The surface this nanobody covers, on a YcaO domain-containing protein from Thermomonosporaceae, is built mostly from strands and their neighbouring loops. It mixes aliphatic and aromatic side chains with basic and acidic ones.

Target sequence: MRHLDLLAVALKARGWRYVRLYGSGEFAVPVPLLWVYASGVTDDAGALVSVLATSGGAWGYHDARWGRYGFLAPCGDAKAAAERVDRFLKQRLFPGTW

Starting nanobody: EVQLVESGGGLVQPGGSLTLSCAASGFTFILPLMAWYRQAPGKKRELVAGILGPGVTVYMDSVKGRFTISRDNAKNSVYLQMNSLRAEDTAVYYCATSEDDGANINYESDYSLWGQGTLVTVSS

Here is the predicted structure of the unmutated complex.
């Protein structure tokens, strides 16, 4: 999945780690997913990111736990999208450090 | 040092059940990805099931509905509950993880640490 790869690279540049759940293989993955997390943080501290079509026919990065209601950023500018996802994650993981 | 240790393999009749366990030791953090692979004689090693830190699971088609992967993050352990076993499930089962950033659950080469394996034999 091209959009998820671009986001992953941009998030890694901001210090996030990731695991990919997409690409060709023996597993059928119904919805490609990117798991983004912080090093050394416990449990499910992170975000599952998917790419879904928006109402305007473009693609967007979404928080997969909320589906189409979890819009985070438009695809097309992965650096800008990573900035928004970075802010989203920091608010969830480290509230009060802004 | 870090290691993975599988247990729970054995001989079982078709239609039977087994639970495999994999204990991860020497880690100071919860592993973001753990998986079970299996290798039957004369065959390539194949991904059976995988689980991410937040509990997202994947399964190969032939085991879906029969096998359940789960994890206990407090123990850094992963389990594979195998039900309705068939002769074609006979294999050495391996627990695997990756210490590397950016691993893809579908790519065997992305898994950096492997257990020694536990043999499951399904025979009447």
């Amino acid at each position: 999945m091209r959009h998820l790869d671009l986001l992953a690279v941009a998030l890694k540049a901001r210090g996030w780690r990731y695991v990919r759940l997409y690409g060709s293989g023996e597993f059928a993955v119904p919805v490609p997913l990117l798991w983004v997390y912080a090093s050394g943080v416990t449990d499910d501290a992170g975000a599952l990111v998917s790419v879904l079509a928006t109402s305007g026919g473009a693609w967007g990065y979404h928080d997969a736990r909320w589906g189409r209601y979890g819009f985070l950023a438009p695809c097309g500018d992965a650096k800008a999208a990573a900035e928004r996802v970075d802010r989203f994650l920091k608010q969830r993981l480290f509230p009060g450090t802004w | 040092e870090v290691q993975l240790v599988e247990s729970g393999g054995g001989l079982v009749q078709p239609g039977g059940s087994l639970t495999l366990s994999c204990a991860a030791s020497g880690f100071t953090f919860i592993l973001p990805l753990m998986a079970w692979y299996r290798q039957a004689p004369g065959k390539k090693r194949e991904l059976v099931a995988g689980i991410l830190g937040p509990g997202v699971t994947v399964y190969m088609d032939s085991v879906k509905g029969r096998f359940t992967i789960s994890r206990d993050n407090a123990k850094n352990s992963v389990y594979l509950q195998m039900n309705s076993l068939r002769a074609e499930d006979t294999a050495v089962y391996y627990c695997a993880t990756s210490e590397d950033d950016g691993a893809n659950i579908n790519y065997e080469s992305d898994y950096s640490l492997w257990g020694q394996g536990t043999l499951v034999t399904v025979s009447s």

All structures and binding outcomes here are computed, and only experiments could confirm them. Numbering runs sequentially along each chain, without an antibody scheme. Target residues are always marked as such; the rest are the binder's. Each mutant is compared with its parent, the best design so far, and its substitutions carry forward only where stated.

## Mutant 1: positions 99 and 100

In CDR3, the Glu99 backbone hydrogen-bonds to target Arg17, which Asp100 only grazes. Which word fits binding with p.Glu99Lys and p.Asp100Trp: stronger or weaker?

Prediction: Neither; about equal. Lys99 just brushes target Arg17, Trp100 finds no lasting partner, and Phe29 picks up target Gly40. Neither acidic side chain seems essential.

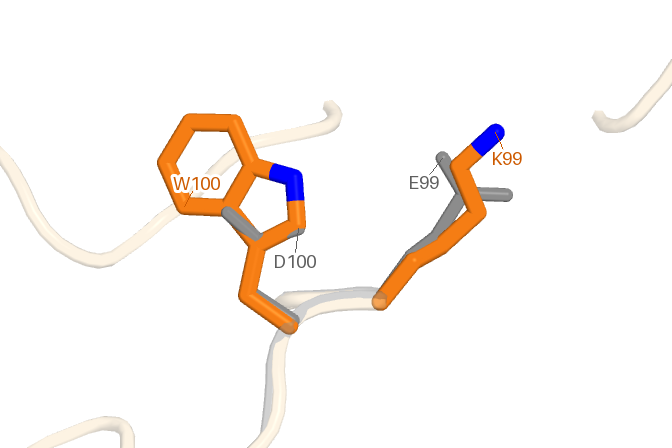
Close-up of p.Glu99Lys and p.Asp100Trp, old side chains gray and new ones orange, with no target residue (otherwise blue) near enough to draw. Here and below, any dashes link polar atoms that lie close in one sampled model; a bond that most other predictions lack is treated as absent in the text.

## Mutant 2: position 107

Tyr107 in CDR3 lightly touches target Tyr22, Gly23 and Ser24. Is complex formation favoured or disfavoured by p.Tyr107Phe?

Prediction: Neither; it is essentially unaffected. Phe107 skims target Ser24, and Asp101 loses its hydrogen bond to the backbone of target Tyr18. The hydroxyl apparently adds little in this parent.

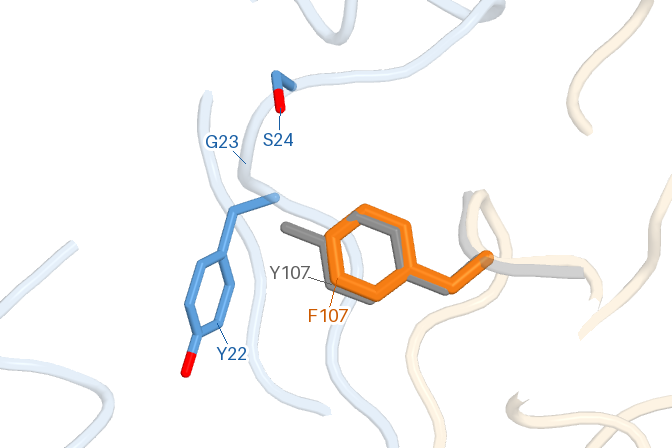
The p.Tyr107Phe substitution beside target Tyr22, Gly23 and Ser24.

## Mutant 3: positions 58 and 101

Val58 in CDR2 rests on target Leu21 and Phe27. Asp101 in CDR3 salt-bridges target Lys12 and lies against target Arg17 and Tyr18, hydrogen-bonding to the latter's backbone. Judge p.Val58Pro with p.Asp101Glu: does binding drop?

Prediction: No, it holds steady. Pro58 keeps only target Phe27, and Glu101 merely leans on target Lys12. Ile105 and Asn106 now reach target Phe27, which may offset the losses.

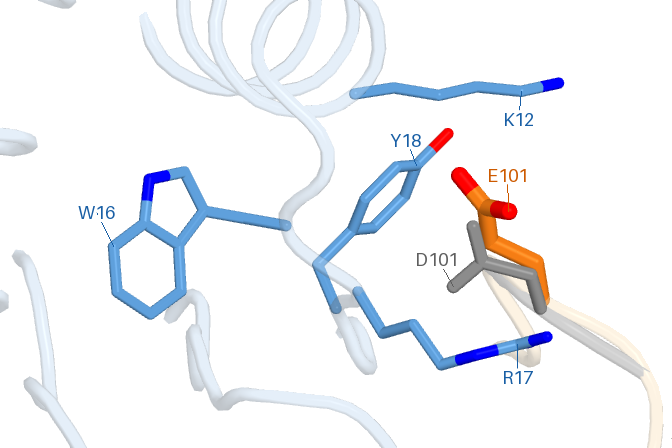
The p.Asp101Glu substitution with target Lys12, Trp16, Arg17 and Tyr18.

## Mutant 4: positions 53 and 100

Gly53 in CDR2 has no stable contact, and Asp100 grazes target Arg17. Could p.Gly53Arg with p.Asp100Lys weaken the interaction?

Prediction: Unlikely; the pair should strengthen it. Arg53 settles against target Trp35 and Asp44, while Lys100 has no regular partner. Leu33 leaves target Val19, and Glu99 loses its bond to target Arg17. A long, positive side chain plausibly suits this aromatic and acidic patch, though neither substitution is tested alone. Both carry forward.

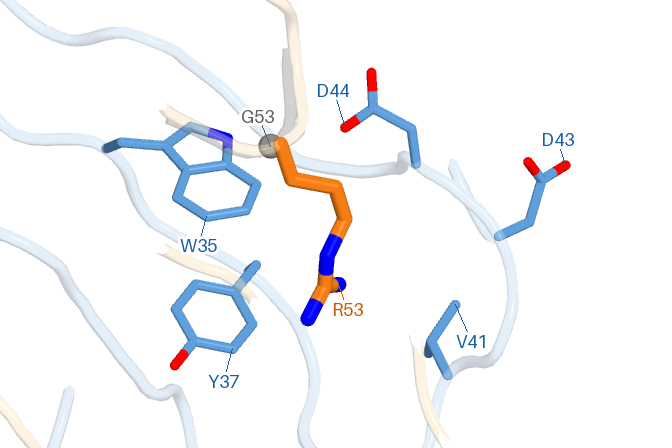
The p.Gly53Arg substitution among target Trp35, Tyr37, Val41, Asp43 and Asp44.

## Mutant 5: position 52

Leu52 in CDR2 sits on target Val19, Leu21 and Trp35. Does the p.Leu52Val mutant gain or lose affinity?

Prediction: Neither; affinity is about unchanged. Val52 gives up target Val19, but Leu33 takes over that contact, perhaps compensating for the shorter side chain. Ile30 loses target Thr42, and Pro54 loses target Trp35.

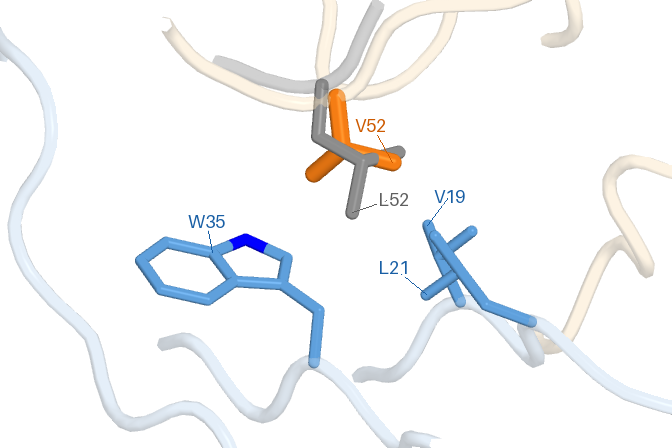
The p.Leu52Val substitution against target Val19, Leu21 and Trp35.

## Mutant 6: position 107

In this parent, Tyr107 makes no consistent contact. Is binding stronger or weaker with p.Tyr107Arg?

Prediction: Neither; about equal. Arg107 comes near the similarly charged target Arg20, and Glu99 regains its backbone bond to target Arg17. Any repulsion seems mild or balanced out.

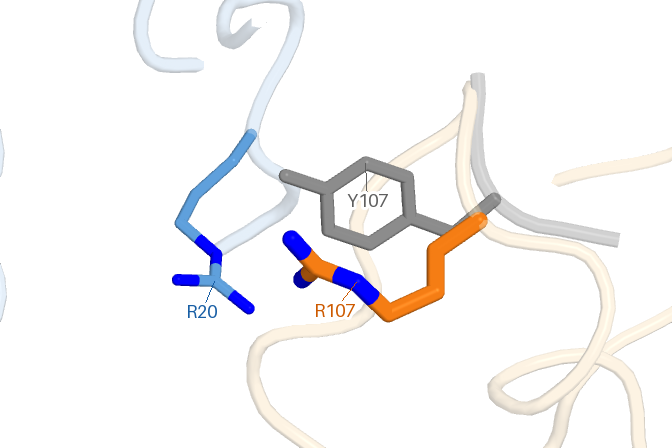
The p.Tyr107Arg substitution near target Arg20.

## Mutant 7: positions 101 and 104

Asp101 here salt-bridges target Lys12 and Arg17. Asn104, also in CDR3, lies against target Arg20 and hydrogen-bonds to the backbone of target Tyr22. Do p.Asp101Phe and p.Asn104Trp favour or disfavour the complex?

Prediction: They disfavour it. Phe101 meets target Arg17 and pairs backbones with target Tyr18, while Trp104 covers target Arg20 and Tyr22. Glu99 and Ala103 gain backbone bonds, but Gly102 loses its own, and the salt bridges from position 101 and Asp110 vanish. The rings probably cannot repay the polar contacts lost.

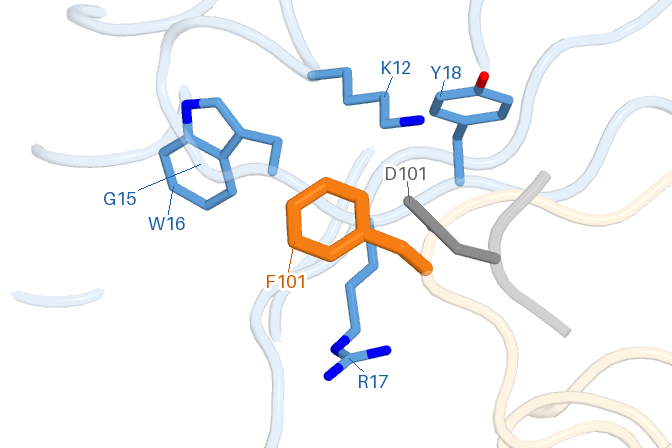
The p.Asp101Phe substitution with target Lys12, Arg17 and Tyr18.

## Mutant 8: positions 54 and 106

Pro54 in CDR2 touches target Trp35, and Asn106 in CDR3 hydrogen-bonds to the backbone of target Phe27. Consider p.Pro54Lys with p.Asn106Leu: does binding drop?

Prediction: No, it holds steady. Lys54 stays on target Trp35, and Leu106 nestles against target Tyr22, Phe27 and Val29. Trading a hydrogen bond for nonpolar contact appears roughly even.

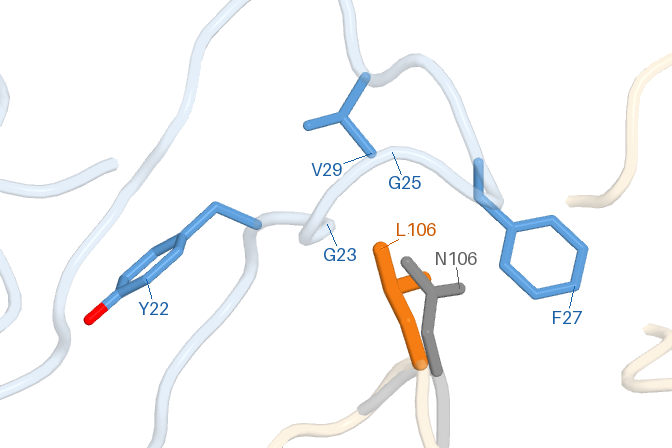
The p.Asn106Leu substitution beside target Tyr22, Phe27 and Val29.

## Mutant 9: positions 105 and 106

Ile105 in CDR3 touches target Leu21 and shares a backbone hydrogen bond with target Arg20. Asn106 bonds to the backbone of target Phe27. Could p.Ile105Pro with p.Asn106Gly weaken the interaction?

Prediction: Unlikely; they should strengthen it. Pro105 loses the backbone bond but rests on target Leu21 and Phe27, while Gly106 skims the target loop. Asn104 moves from target Arg20 to target Phe27, Met60 leaves that ring, and Asp110 loses its salt bridge. A rigid proline beside a flexible glycine may shape a better-fitting turn, though their contributions cannot be separated. Both join the parent.

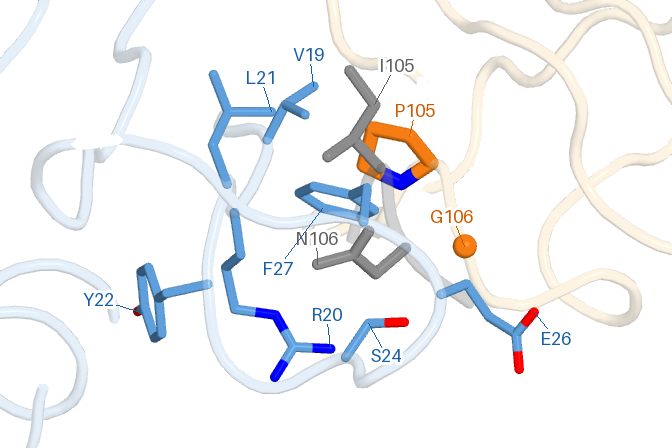
The p.Ile105Pro and p.Asn106Gly substitutions with target Arg20, Leu21, Ser24, Glu26 and Phe27.

## Mutant 10: position 101

Asp101 now lies against target Lys12 and Arg17, salt-bridging the latter. Does p.Asp101Asn bring a gain or a loss of affinity?

Prediction: A gain. Asn101 gives up the salt bridge, sits against target Arg17 and Tyr18, and hydrogen-bonds to the latter's backbone. Pro105 also reaches target Val19. The amide can donate as well as accept hydrogen bonds and costs less to shield from water, which may suit this strand. This mutant becomes the parent.

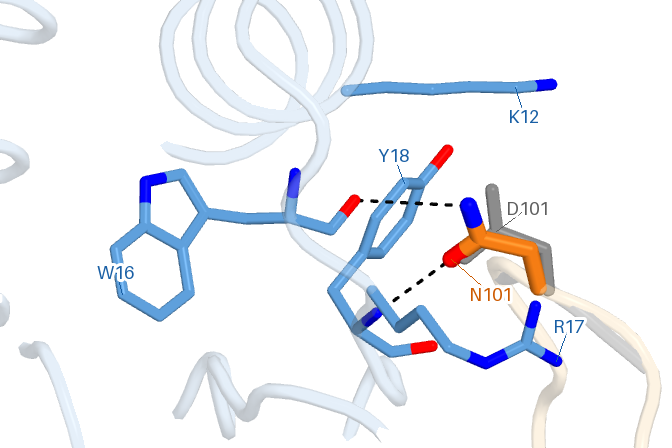
The p.Asp101Asn substitution with target Lys12, Trp16, Arg17 and Tyr18.

## Mutant 11: positions 52 and 59

Leu52 contacts target Val19, Leu21 and Trp35, while Tyr59 in CDR2 brushes target Glu26, Phe27 and Ala28. Which describes binding with p.Leu52Met and p.Tyr59Trp: stronger or weaker?

Prediction: Weaker. Both new residues keep the same partners, so the contacts do not explain the result.

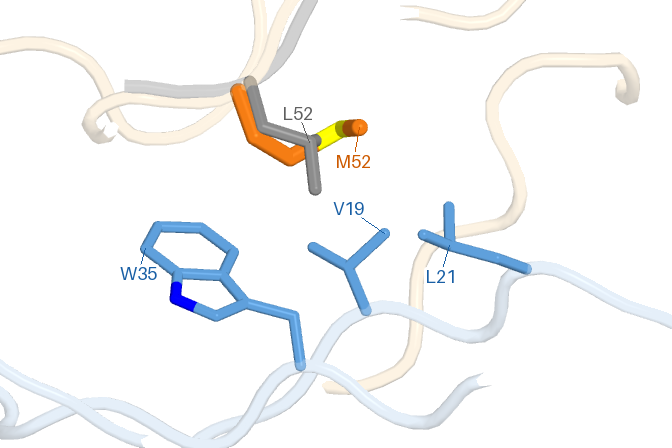
The p.Leu52Met substitution against target Val19, Leu21 and Trp35.

## Mutant 12: position 106

Gly106 makes only glancing contact with target Ser24, Glu26 and Phe27. Is complex formation favoured or disfavoured by p.Gly106Pro?

Prediction: Strongly disfavoured. Pro106 presses on target Phe27 and the binder shifts, adding CDR1 contacts. Ala103 loses its backbone bond to target Arg20, Asn104 leaves target Phe27, and Pro105 leaves target Val19. Consecutive prolines probably force an ill-fitting loop shape.

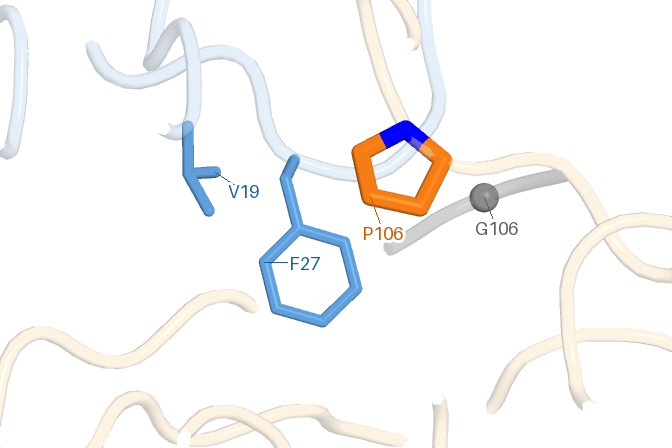
The p.Gly106Pro substitution near target Val19 and Phe27, with the old binder laid onto the new pose.

## Mutant 13: positions 53 and 107

Arg53 lies on target Trp35 and Asp43. Tyr107 now touches target Ser24 and hydrogen-bonds to the backbone of target Gly23. Judge p.Arg53Ile with p.Tyr107Asp: does binding drop?

Prediction: Yes, it drops. Ile53 touches target Trp35 and Asp44, Asp107 holds no steady contact, and Pro32 and Pro54 come off target Trp35. Losing either the positive charge or the tyrosine's contacts could be responsible.

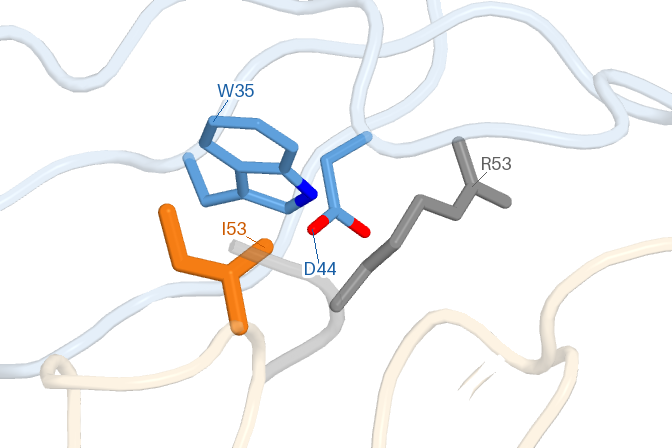
The p.Arg53Ile substitution near target Trp35 and Asp44, with the old binder laid onto the new pose.

## Mutant 14: positions 53 and 101

Arg53 meets target Trp35 and Asp43, and Asn101 engages target Arg17 and Tyr18. Could p.Arg53Ile with p.Asn101Asp weaken the interaction?

Prediction: Yes, it likely weakens it greatly. Ile53 keeps the same neighbours. Asp101 salt-bridges target Lys12 and Arg17 but lacks the bond to the backbone of target Tyr18. Undoing mutant 10 probably explains part of the loss, and removing a positive charge beside target Asp43 may add to it.

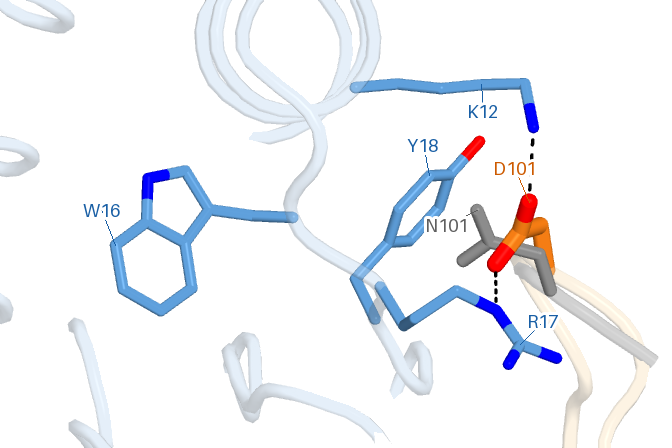
The p.Asn101Asp substitution with target Lys12, Trp16, Arg17 and Tyr18.

## Mutant 15: positions 58 and 105

Val58 touches target Phe27, and Pro105 spans target Val19, Leu21 and Phe27. With p.Val58Ile and p.Pro105Phe, does the binder gain or lose affinity?

Prediction: It loses a great deal. Ile58 adds target Leu21 and Val29. Phe105 pairs backbones with target Arg20 but keeps only target Leu21 of proline's partners, and Asn101 and Asn104 each lose packing. The bulky ring may distort CDR3, although Ile58 could share the blame.

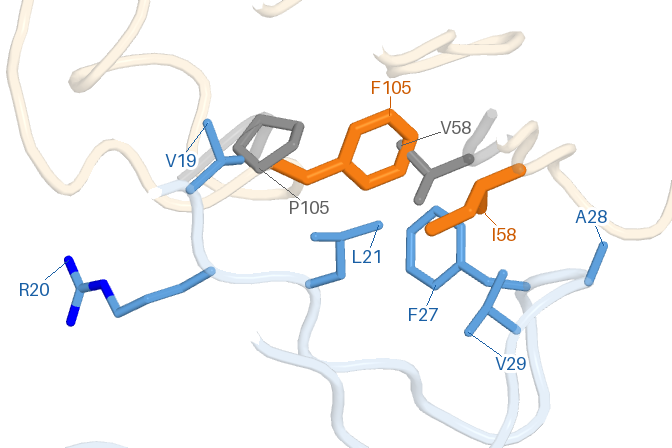
The p.Pro105Phe and p.Val58Ile substitutions with target Val19, Arg20, Leu21, Phe27 and Val29.

## Mutant 16: position 52

Leu52 rests on target Val19, Leu21 and Trp35. Is binding stronger or weaker with p.Leu52Phe?

Prediction: Much weaker. Phe52 keeps target Val19 and Leu21 but loses target Trp35, and Pro105 slips off target Val19. Since the smaller valine is tolerated in an earlier parent, the site probably lacks room for a rigid ring.

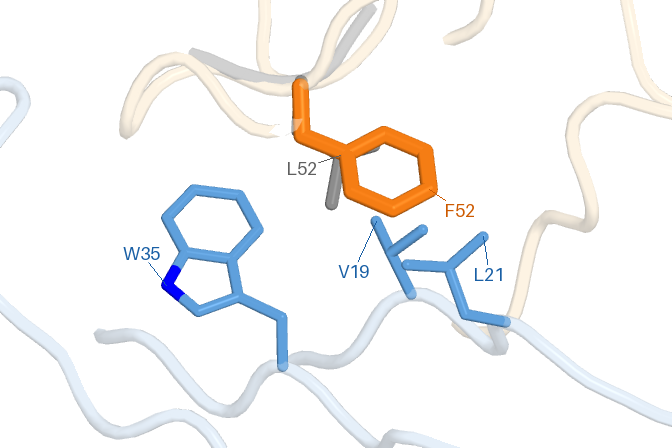
The p.Leu52Phe substitution beside target Val19, Leu21 and Trp35.

## Mutant 17: positions 106 and 107

Gly106 skims target Ser24, Glu26 and Phe27, while Tyr107 engages target Gly23 and Ser24. Do p.Gly106Pro and p.Tyr107Leu favour or disfavour the complex?

Prediction: They strongly disfavour it. Pro106 meets target Val19 and Phe27, Leu107 hardly reaches target Glu26, and Asn104 leaves target Phe27. Given mutant 12, the proline alone could account for this.

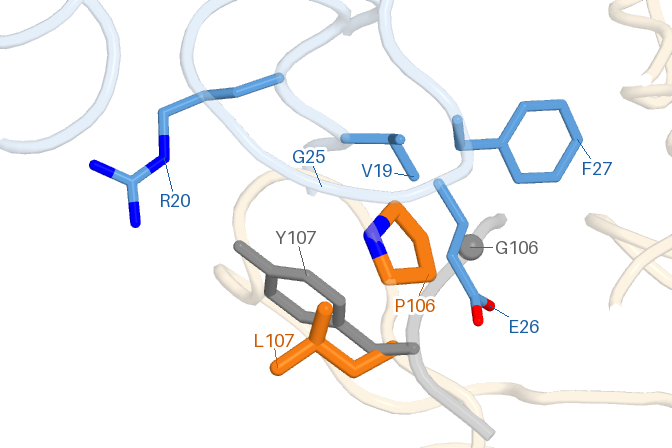
The p.Gly106Pro and p.Tyr107Leu substitutions near target Val19, Glu26 and Phe27, with the old binder laid onto the new pose.

## Mutant 18: positions 101 and 105

Asn101 lies along target Arg17 and Tyr18, and Pro105 covers target Val19, Leu21 and Phe27. Consider p.Asn101Phe with p.Pro105Asp: does binding drop?

Prediction: Yes, steeply. The complex cannot be modelled reliably, so the new contacts are unknown. A charge facing a nonpolar patch and the loss of a hydrogen-bonding amide are both plausible causes.

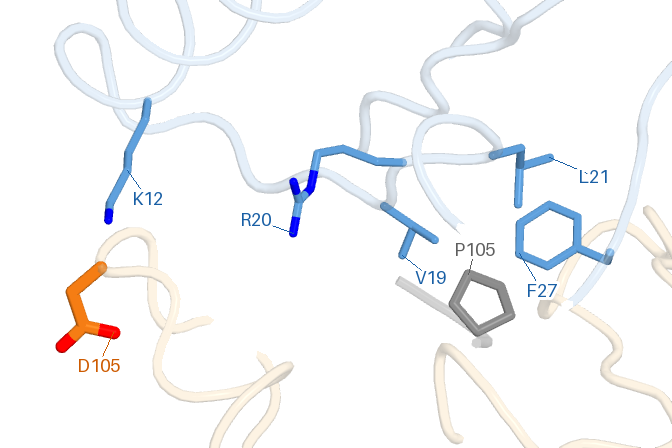
The p.Pro105Asp substitution with target Val19, Arg20, Leu21 and Phe27, the mutant laid onto the parent's pose.

## Mutant 19: positions 99 and 103

In CDR3, the backbones of Glu99 and Ala103 hydrogen-bond to target Arg17 and Arg20, respectively. Could p.Glu99Asp with p.Ala103Gly weaken the interaction?

Prediction: Unlikely; it should stay similar. Both bonds survive, presumably because they need no particular side chain. Asp99 adds a salt bridge to target Arg17, perhaps offset as Asn101 loses packing against target Tyr18 and Pro105 against target Val19.

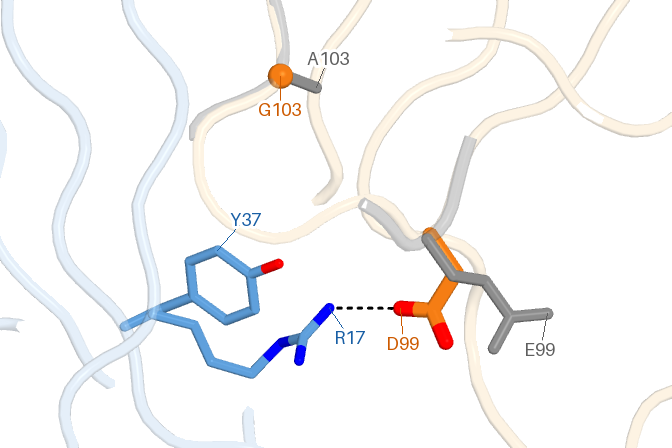
The p.Ala103Gly and p.Glu99Asp substitutions with target Arg17 and Tyr37.

## What the target wants

The best design is mutant 10, carrying p.Gly53Arg, p.Asp100Lys, p.Asp101Asn, p.Ile105Pro and p.Asn106Gly. It is predicted to bind far better than the start, with a confidently modelled interface.

Final sequence: EVQLVESGGGLVQPGGSLTLSCAASGFTFILPLMAWYRQAPGKKRELVAGILRPGVTVYMDSVKGRFTISRDNAKNSVYLQMNSLRAEDTAVYYCATSEKNGANPGYESDYSLWGQGTLVTVSS

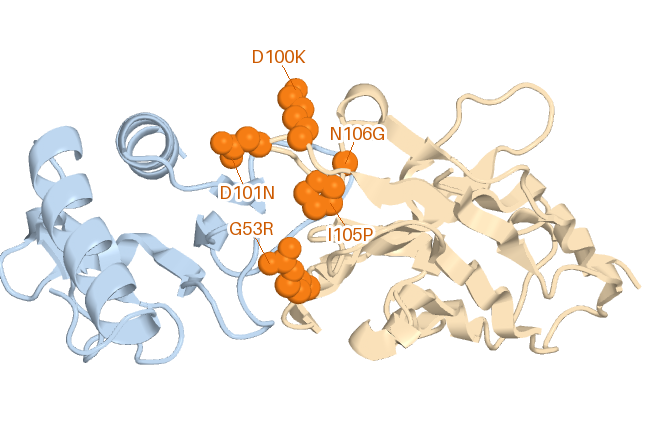
The whole final complex, target pale blue and binder pale orange, with side chains that differ from the start as orange spheres.

The predictions favour a CDR3 that follows the target from its Arg17 to its Tyr22, held by backbone hydrogen bonds from Glu99, Gly102 and Ala103 and by the amides of Asn101 and Asn104. At position 101, neutral asparagine outranks aspartate despite the basic target residues nearby. They also favour Pro105 paired with Gly106, placing a compact ring on target Val19, Leu21 and Phe27.

In CDR2, they favour a modest aliphatic side chain at 52, leucine or valine, with Val56, Val58 and framework Leu47 covering more of the nonpolar surface. Arginine at 53 appears to suit target Trp35 and the nearby acids, though that evidence comes only from paired substitutions. Positions 54, 99, 100 and 103 tolerate the changes tried, and 107 accepts phenylalanine or arginine in earlier parents.

The clearest things to avoid are phenylalanine at 52 and proline at 106, each predicted to be very costly alone. Paired substitutions also caution against aromatic rings at 101 and 104, isoleucine at 53, and a bulky or acidic side chain at 105.